User: The target is a helix-turn-helix conjugative transposon-like domain-containing protein from Paenibacillaceae: MEAQNDPRVVPDDEFLTLLHRAKQNDPEAVLQLIELYKGDILRVSKYIHSPAEDAVSDIILEFLELIKEQEDQDK

The starting design is an antibody Fv: VH: QVQLQQPGAELVRPGASVKLSCKASGYPFIFHYMNWFKQRPDQGLEWIGRIRPVFLLIHYNQKFKDKAILTVDRSSSTAYMQLSSLTSEDSAVYYCTRGPMTPSGPIILEYWGQGTSVTVSS VL: DVVMTQTPLSLPVSLGDQASISCRSSQTLLDSDGNTNLHWYLQKPGQSPKLLIYKVSNRASGVPDRFSGSGSGTDFTLKISRVEAEDLGVYFCSQDLQDPLTFGGGTKLEIK

The two are predicted to dock like this:
């Protein structure tokens, strides 16, 4: 995922397309979403009392479940 | 089109609490930060904090840590800010505003609610 | 906290004049990616702020080319080459290099 020189780091249409692809289990789209949110994922993992690798893994799994649950929010 | 709907006004008594709402539509709500601002004519714009609903990840301005509580209702795409122990210093217009899709990088605030005018009067 | 200082506080102009607004930050706004995290907003009377310029010099969508931003380090300038009535309001600079996000005190652009 590469940022572009425009008013937003990721254009809304590009993000919506990425989200749709991830819902279809496109592995590149899934990895790009995880990469976009890795800072948040790492920050949340610090509040989980378990080894760091397990905490990150659990958060990623929950994130992927939430992506699947966001089926029609933007139509 | 992204819309952030806020009530226009709230009249409250000193010492009370108020819970301000920001109803979001037109974008995938849980993936973006929602920022909150306070604006008084003499003090300009002050950032209160932001919340990312997908992780319930909250960042507060230390100044507001004991004044404001940020929450969300994911199912209604609504962000909330509760202000407690209200004084005349809390009389202001409060805005919700959406940050960029990208979780890291510049916080460019393109979409703003119309603001809620909170008046604290004895 | 990064302090943002704007001058002037009030800027009376005639329509068609050039206007220039200064913003100074208490520390550099350059990040590790080479971006300078300085933005400009316009708040017209009775309205919420609207994004005008981001990352020093980039105009937001729909912003006329009579608006230009410049600067580096800690000193930044917004210029309006020919002021129109729709440009009246309060201009704010802002930084997002670090929390808390901070804004300048505002510059009120008004007609003489």
């Amino acid at each position: 995922m590469e940022a572009q020189n425009d008013p937003r780091v990721v254009p809304d249409d590009e993000f919506l397309t990425l989200l749709h692809r991830a819902k279809q289990n496109d592995p590149e789209a899934v990895l790009q979403l995880i990469e976009l949110y890795k800072g948040d994922i790492l920050r949340v993992s610090k509040y989980i009392h378990s080894p760091a690798e397990d905490a990150v893994s659990d958060i990623i799994l929950e994130f992927l479940e939430l992506i699947k649950e966001q089926e029609d929010q933007d139509k | 089109q992204v819309q952030l709907q806020q009530p226009g006004a709230e009249l409250v008594r000193p010492g009370a609490s108020v819970k301000l709402s920001c109803k979001a539509s037109g974008y995938p709500f849980i993936f973006h930060y929602m920022n909150w601002f306070k604006q008084r004519p003499d003090q300009g714009l002050e950032w209160i904090g932001r919340i990312r609903p997908v992780f319930l990840l909250i960042h507060y301005n230390q100044k507001f840590k004991d004044k404001a509580i940020l929450t969300v209702d994911r199912s209604s795409s609504t962000a909330y800010m509760q202000l407690s122990s209200l004084t005349s210093e809390d009389s202001a217009v409060y805005y919700c505003t959406r940050g960029p899709m990208t979780p890291s990088g510049p916080i460019i605030l393109e979409y703003w609610g119309q603001g809620t005018s909170v008046t604290v009067s004895s | 906290d990064v302090v943002m200082t704007q001058t002037p506080l009030s800027l009376p102009v005639s329509l068609g004049d050039q206007a220039s607004i200064s913003c100074r930050s208490s520390q550099t706004l350059l990040d590790s990616d080479g971006n300078t995290n300085l933005h400009w907003y316009l708040q017209k009377p009775g309205q919420s702020p609207k994004l005008l310029i981001y990352k020093v010099s980039n105009r937001a969508s729909g912003v006329p080319d009579r608006f230009s931003g410049s600067g580096s380090g800690t000193d930044f300038t917004l210029k309006i080459s020919r002021v129109e009535a729709e440009d009246l309001g309060v201009y704010f600079c802002s930084q997002d290099l670090q929390d808390p996000l901070t804004f300048g005190g505002g510059t009120k652009l008004e007609i003489k």

How does it sit on the target?

Expert: The structures here are predicted, and every verdict on binding is computed from them rather than measured. Numbering runs sequentially along each chain.

Heavy-chain Phe31 and Phe55 lie against a largely hydrophobic helical surface, sharing the target's Tyr37 and Phe63, with heavy-chain Pro28, Val54 and Leu57 alongside. Heavy-chain Arg52 and Arg98 form salt bridges with target Asp40 and Asp12, respectively.

User: What happens with heavy-chain tryptophan in place of Tyr27, phenylalanine in place of Ile30 and serine in place of Phe31?

Expert: This mutant comes out far behind in the prediction. Phe31 nestles among target Phe15, Leu19, Tyr37, Phe63, Ile67 and Gln70; serine keeps only Phe15 and the backbone hydrogen bond to Tyr37. The pose shifts and the new Phe30 reaches much of that patch, while Trp27 finds no steady partner. A neighbouring ring apparently cannot compensate in this combination.

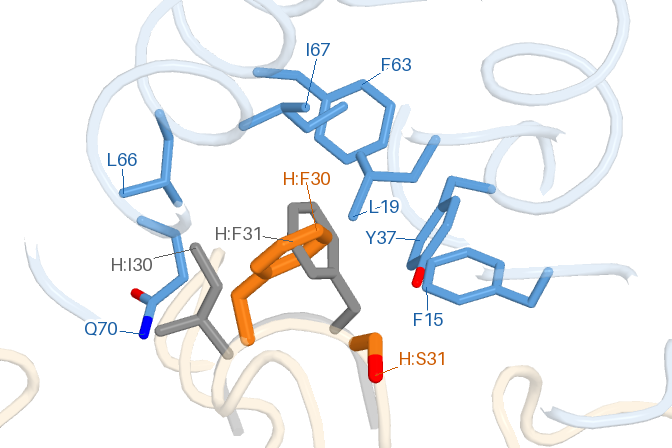
Heavy-chain serine in place of Phe31 and phenylalanine in place of Ile30, old side chains gray and new orange, with target Phe15, Tyr37 and Phe63 in blue. These views use one predicted model apiece and draw its polar contacts as dashes; the text follows the consensus of the predictions, so the two can differ.

User: And heavy-chain alanine in place of Ile30, isoleucine in place of Phe55 and histidine in place of Met101?

Expert: The prediction puts it far behind, with no reliable placement on the target. The original residues touch target Gln70, the patch around Ile41, and Phe15, respectively. Losing hydrophobic surface at several sites may be responsible.

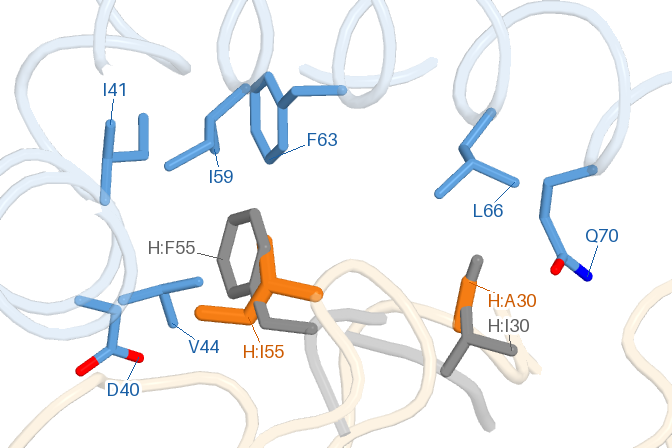
Heavy-chain isoleucine in place of Phe55 and alanine in place of Ile30, with target Ile41, Phe63 and Gln70.

User: What about valine in place of heavy-chain Phe55 alone?

Expert: It comes out behind. Phenylalanine spans target Tyr37, Asp40, Ile41, Val44, Ile59 and Phe63, whereas valine reaches only Val44. Both are hydrophobic, so this single swap suggests that the site needs the ring's size and reach.

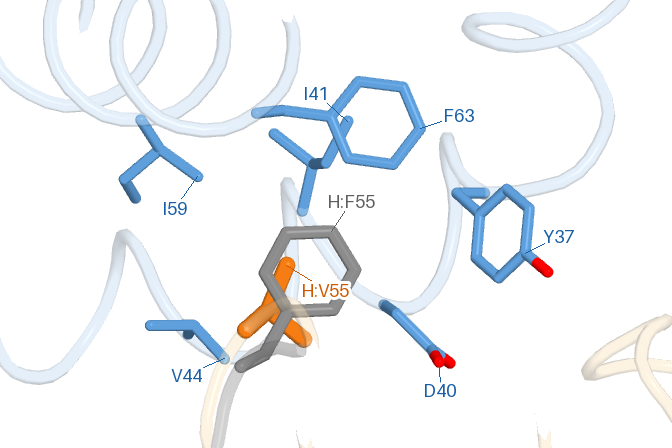
Valine in place of heavy-chain Phe55, with target Tyr37, Val44 and Phe63.

User: How about heavy-chain leucine in place of Phe31, and asparagine in place of both Arg52 and Phe55?

Expert: That falls far behind in the prediction, and its pose is uncertain. The swaps remove both rings and the charge that pairs with target Asp40. Polar asparagine probably suits Phe55's greasy site poorly, though the effects cannot be separated.

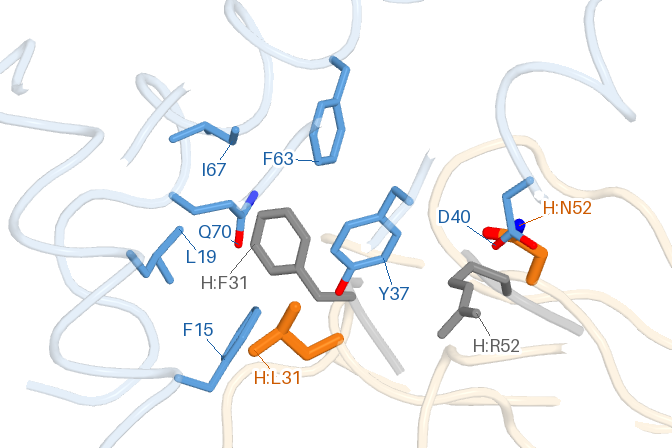
Heavy-chain leucine in place of Phe31 and asparagine in place of Arg52, overlaid on the parent's pose with target Phe15, Tyr37 and Asp40.

User: What does leucine in place of heavy-chain Met101 do?

Expert: It comes out ahead in the prediction and becomes the parent sequence. Methionine touches target Asp12 and Phe15; leucine touches Val10 and Phe15, plausibly a better match for a nonpolar side chain. Light-chain Asp31 also gains a salt bridge to target Arg8, although light-chain Lys55 now sits near that like charge and heavy-chain Thr102 loses Val10.

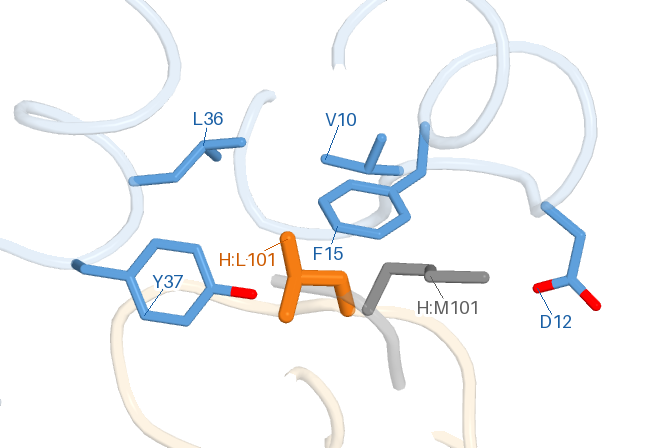
Leucine in place of heavy-chain Met101, with target Val10, Asp12 and Phe15.

User: On that parent, what about heavy-chain histidine in place of Phe31, and valine in place of both Leu101 and Ser104?

Expert: This mutant lands far behind. In a shifted pose, histidine hydrogen-bonds to target Tyr37 but loses Phe63 and Gln70. The shorter Val101 loses target Val10, and although Val104 rests against target Arg8, the light-chain salt bridge there disappears. Thinner hydrophobic coverage is a likely cause.

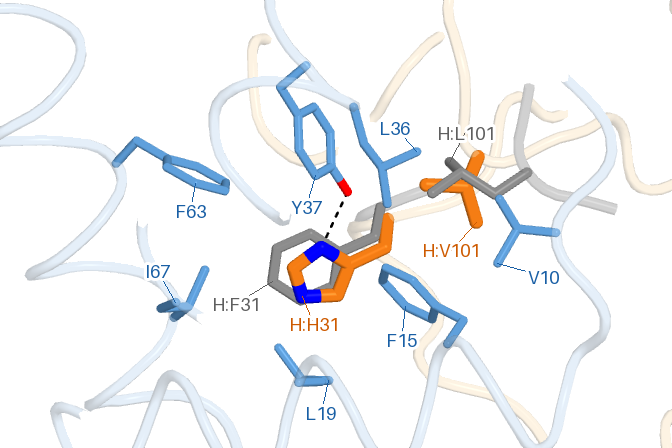
Heavy-chain histidine in place of Phe31 and valine in place of Leu101, with target Val10, Phe15 and Tyr37.

User: And heavy-chain threonine in place of Ile30, leucine in place of Arg98 and phenylalanine in place of Pro100?

Expert: In the prediction it trails far behind, without a dependable pose. Leucine cannot replace Arg98's salt bridge to target Asp12, and exchanging Pro100, which has no steady target contact, might reshape the loop. Neither explanation is tested alone.

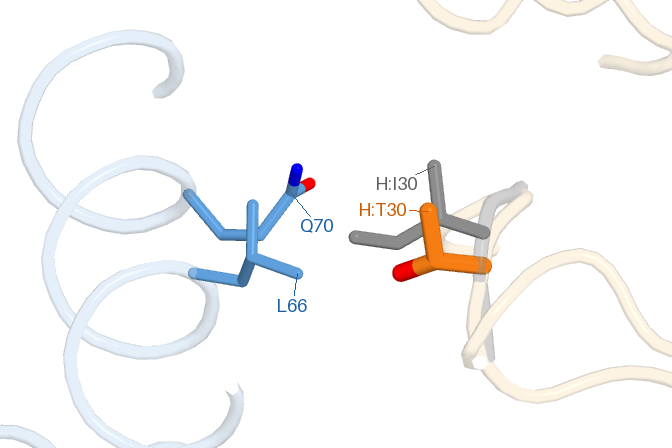
Threonine in place of heavy-chain Ile30, overlaid on the parent's pose with target Leu66 and Gln70.

User: How does leucine in place of heavy-chain Thr102 fare?

Expert: It comes out about level, so threonine stays. The side chain trades target Arg8 for Leu36. Heavy-chain Pro103 and Arg74 pick up target Tyr37 and Leu66, respectively, while light-chain Asp31 loses its salt bridge. The gains and losses may cancel.

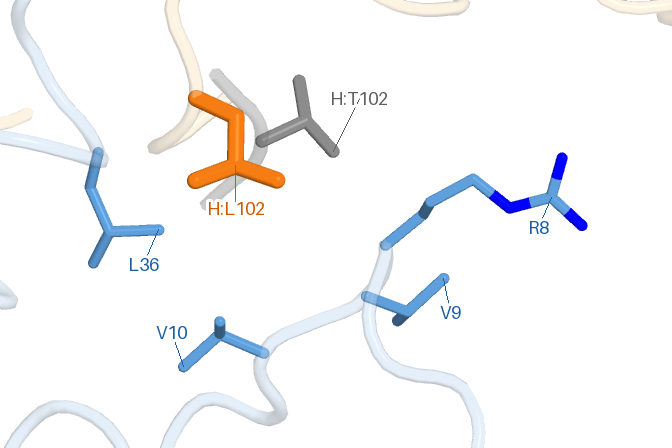
Leucine in place of heavy-chain Thr102, with target Arg8 and Leu36.

User: What about heavy-chain serine in place of Phe31 and tryptophan in place of Phe55, plus light-chain threonine in place of Asn37?

Expert: Together they come out far behind. Tryptophan keeps Phe55's partners, and Thr37 gives up only a glancing contact with target Arg8. Serine again abandons most of Phe31's patch, making it the likeliest culprit, though that does not prove tryptophan harmless.

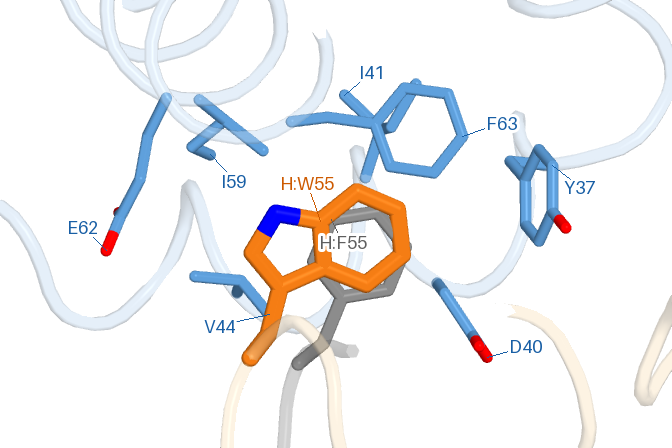
Tryptophan in place of heavy-chain Phe55, with target Tyr37, Ile41 and Phe63.

User: And aspartate in place of light-chain Asn35?

Expert: The prediction is essentially unchanged, and the parent sequence stands. Asparagine only grazes target Asp6 and Arg8, and aspartate makes no lasting contact, so the added charge seems to find no partner.

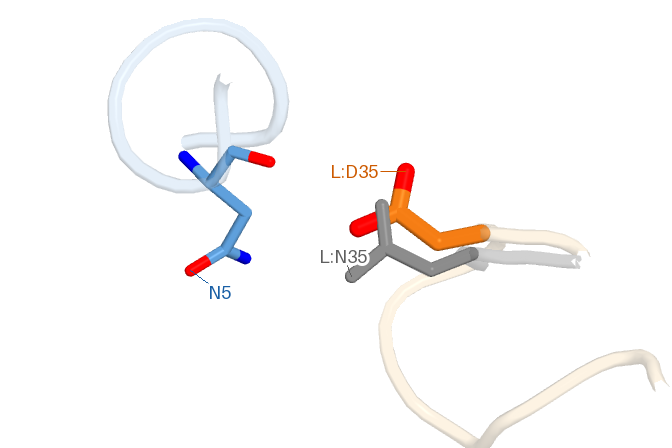
Aspartate in place of light-chain Asn35, with the parent overlaid on the new pose beside target Asn5.

User: What comes of heavy-chain glutamate in place of Gly99, asparagine in place of Pro100 and glycine in place of Pro103?

Expert: This mutant comes out ahead, and all three swaps enter the parent sequence. Positions 99 and 100 have no steady target contact before or after, and Gly103 merely brushes target Leu36, where proline rests more fully. Heavy-chain Tyr33 settles against target Asp40, while target Arg8 loses both its attractive and repulsive light-chain pairings. These contacts do not clearly explain the gain; removing two prolines may let the loop relax.

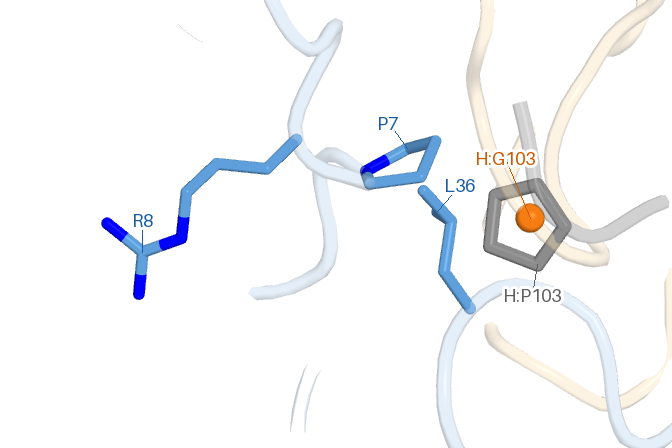
Glycine in place of heavy-chain Pro103, with target Pro7, Arg8 and Leu36.

User: How about heavy-chain valine in place of Arg52 and alanine in place of Pro53, plus light-chain histidine in place of Gln98?

Expert: The prediction places it ahead, making it the new parent sequence. None of the new residues steadily touches the target, and Arg52's contact with target Tyr37 and salt bridge to Asp40 vanish. Target Arg43 also loses heavy-chain His59 and gains a like-charged neighbour, heavy-chain Arg50. The contacts leave the improvement unexplained, but that salt bridge appears dispensable here.

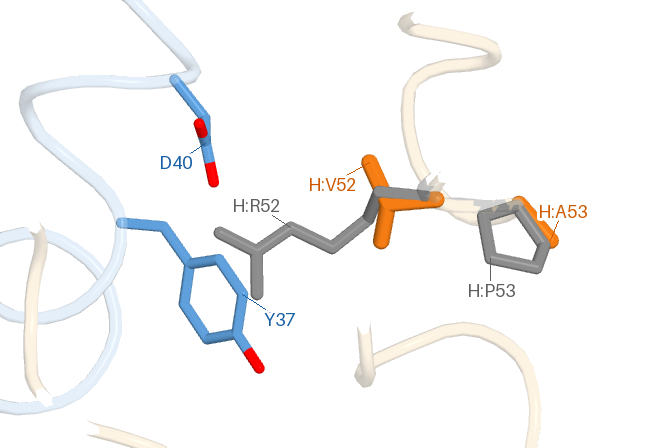
Heavy-chain valine in place of Arg52 and alanine in place of Pro53, with target Tyr37 and Asp40.

User: And heavy-chain glutamate in place of Ile30, tyrosine in place of Arg98 and phenylalanine in place of Leu101?

Expert: It drops far behind, and no trustworthy pose emerges. In the parent, Ile30 touches target Leu66 and Gln70, Arg98 pairs with target Asp12, and Leu101 meets target Phe15 while hydrogen-bonding to Val10, backbone to backbone. Charge beside a hydrophobic surface, a lost salt bridge and crowding could each contribute.

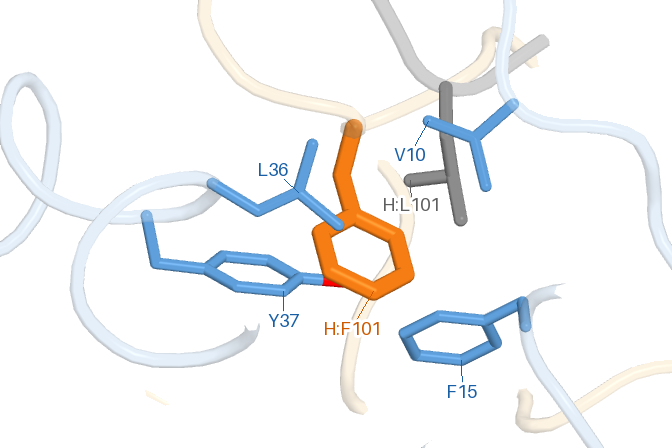
Phenylalanine in place of heavy-chain Leu101, overlaid on the parent's pose with target Val10 and Phe15.

User: What about light-chain tryptophan in place of Tyr54, histidine in place of Asn58 and valine in place of Ala60?

Expert: They come out roughly even with the parent sequence and are not kept. Position 54 trades target Asp6 for Val9, position 58 loses target Asn5, and position 60 loses a faint touch on target Glu2. Target Pro7 gains light-chain Asn35 and Lys55 as neighbours. This target loop seems to accept different arrangements.

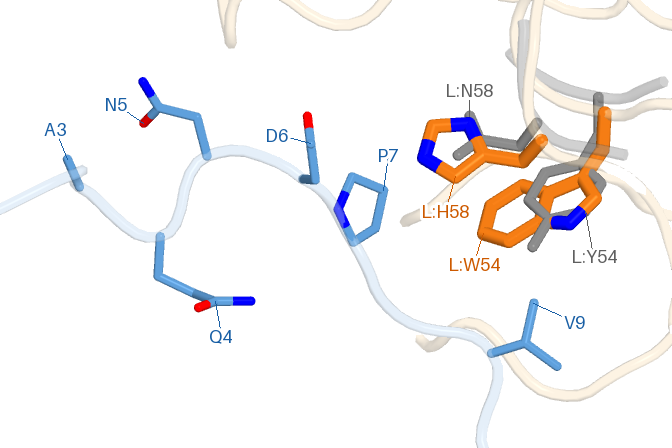
Light-chain tryptophan in place of Tyr54 and histidine in place of Asn58, with target Asn5, Asp6 and Val9.

User: What happens with heavy-chain glycine in place of Phe31, arginine in place of Tyr33 and methionine in place of Phe55?

Expert: The mutant comes out far behind in the prediction. The pose shifts, glycine keeps only the backbone hydrogen bond to target Tyr37, and methionine just skims target Leu66. Arg33 replaces tyrosine's hydrogen bond to target Asp40 with a salt bridge, and heavy-chain Arg50 adds another. These polar gains apparently cannot offset losing both phenylalanines.

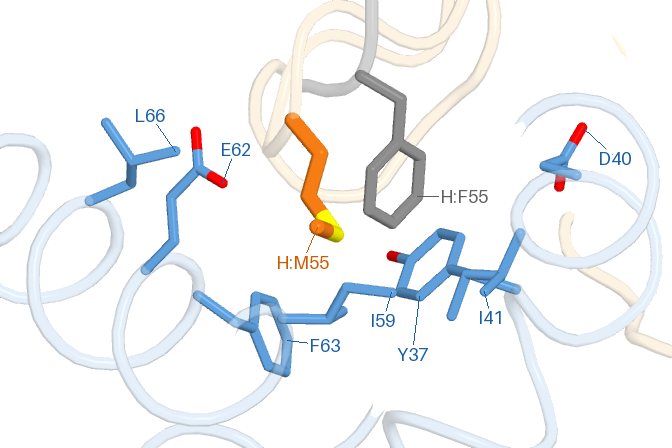
Methionine in place of heavy-chain Phe55, with target Tyr37, Phe63 and Leu66.

User: Which design is best overall?

Expert: This one, far ahead of the start in the prediction: VH: QVQLQQPGAELVRPGASVKLSCKASGYPFIFHYMNWFKQRPDQGLEWIGRIVAVFLLIHYNQKFKDKAILTVDRSSSTAYMQLSSLTSEDSAVYYCTRENLTGSGPIILEYWGQGTSVTVSS VL: DVVMTQTPLSLPVSLGDQASISCRSSQTLLDSDGNTNLHWYLQKPGQSPKLLIYKVSNRASGVPDRFSGSGSGTDFTLKISRVEAEDLGVYFCSQDLHDPLTFGGGTKLEIK

It carries heavy-chain Val52, Ala53, Glu99, Asn100, Leu101 and Gly103, plus light-chain His98, and its interface is modelled with confidence.

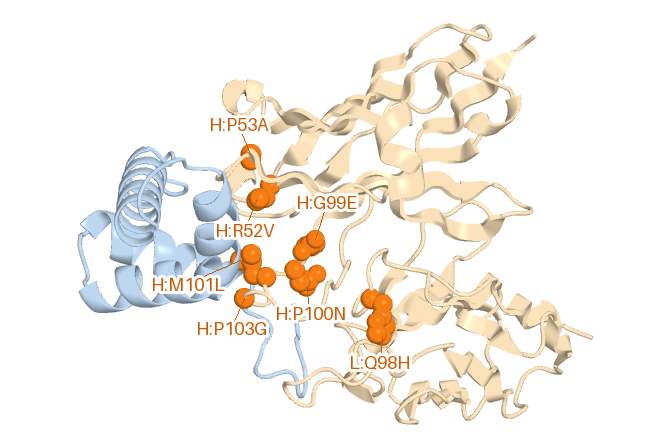
The final complex, target pale blue and binder pale orange, with side chains that differ from the start as orange spheres.

User: What does this target want from a binder?

Expert: The predictions favor large hydrophobic rings at heavy-chain 31 and 55, covering the helices around target Tyr37 and Phe63. A single swap supports Phe55; the case for Phe31 rests on combinations. They also favor leucine at heavy-chain 101, beside target Val10 and Phe15, and probably heavy-chain Arg98 opposite target Asp12. Around this core, the best design keeps nonpolar heavy-chain Pro28, Ile30, Val54 and Leu57, with Tyr33 hydrogen-bonding to target Asp40.

There is room for change at heavy-chain 52, 53, 99, 100 and 103, though the gains there come only in groups, and light-chain swaps facing the target's N-terminal loop make little difference by themselves. The predictions argue against small or polar replacements for the two phenylalanines, even when new salt bridges come with them.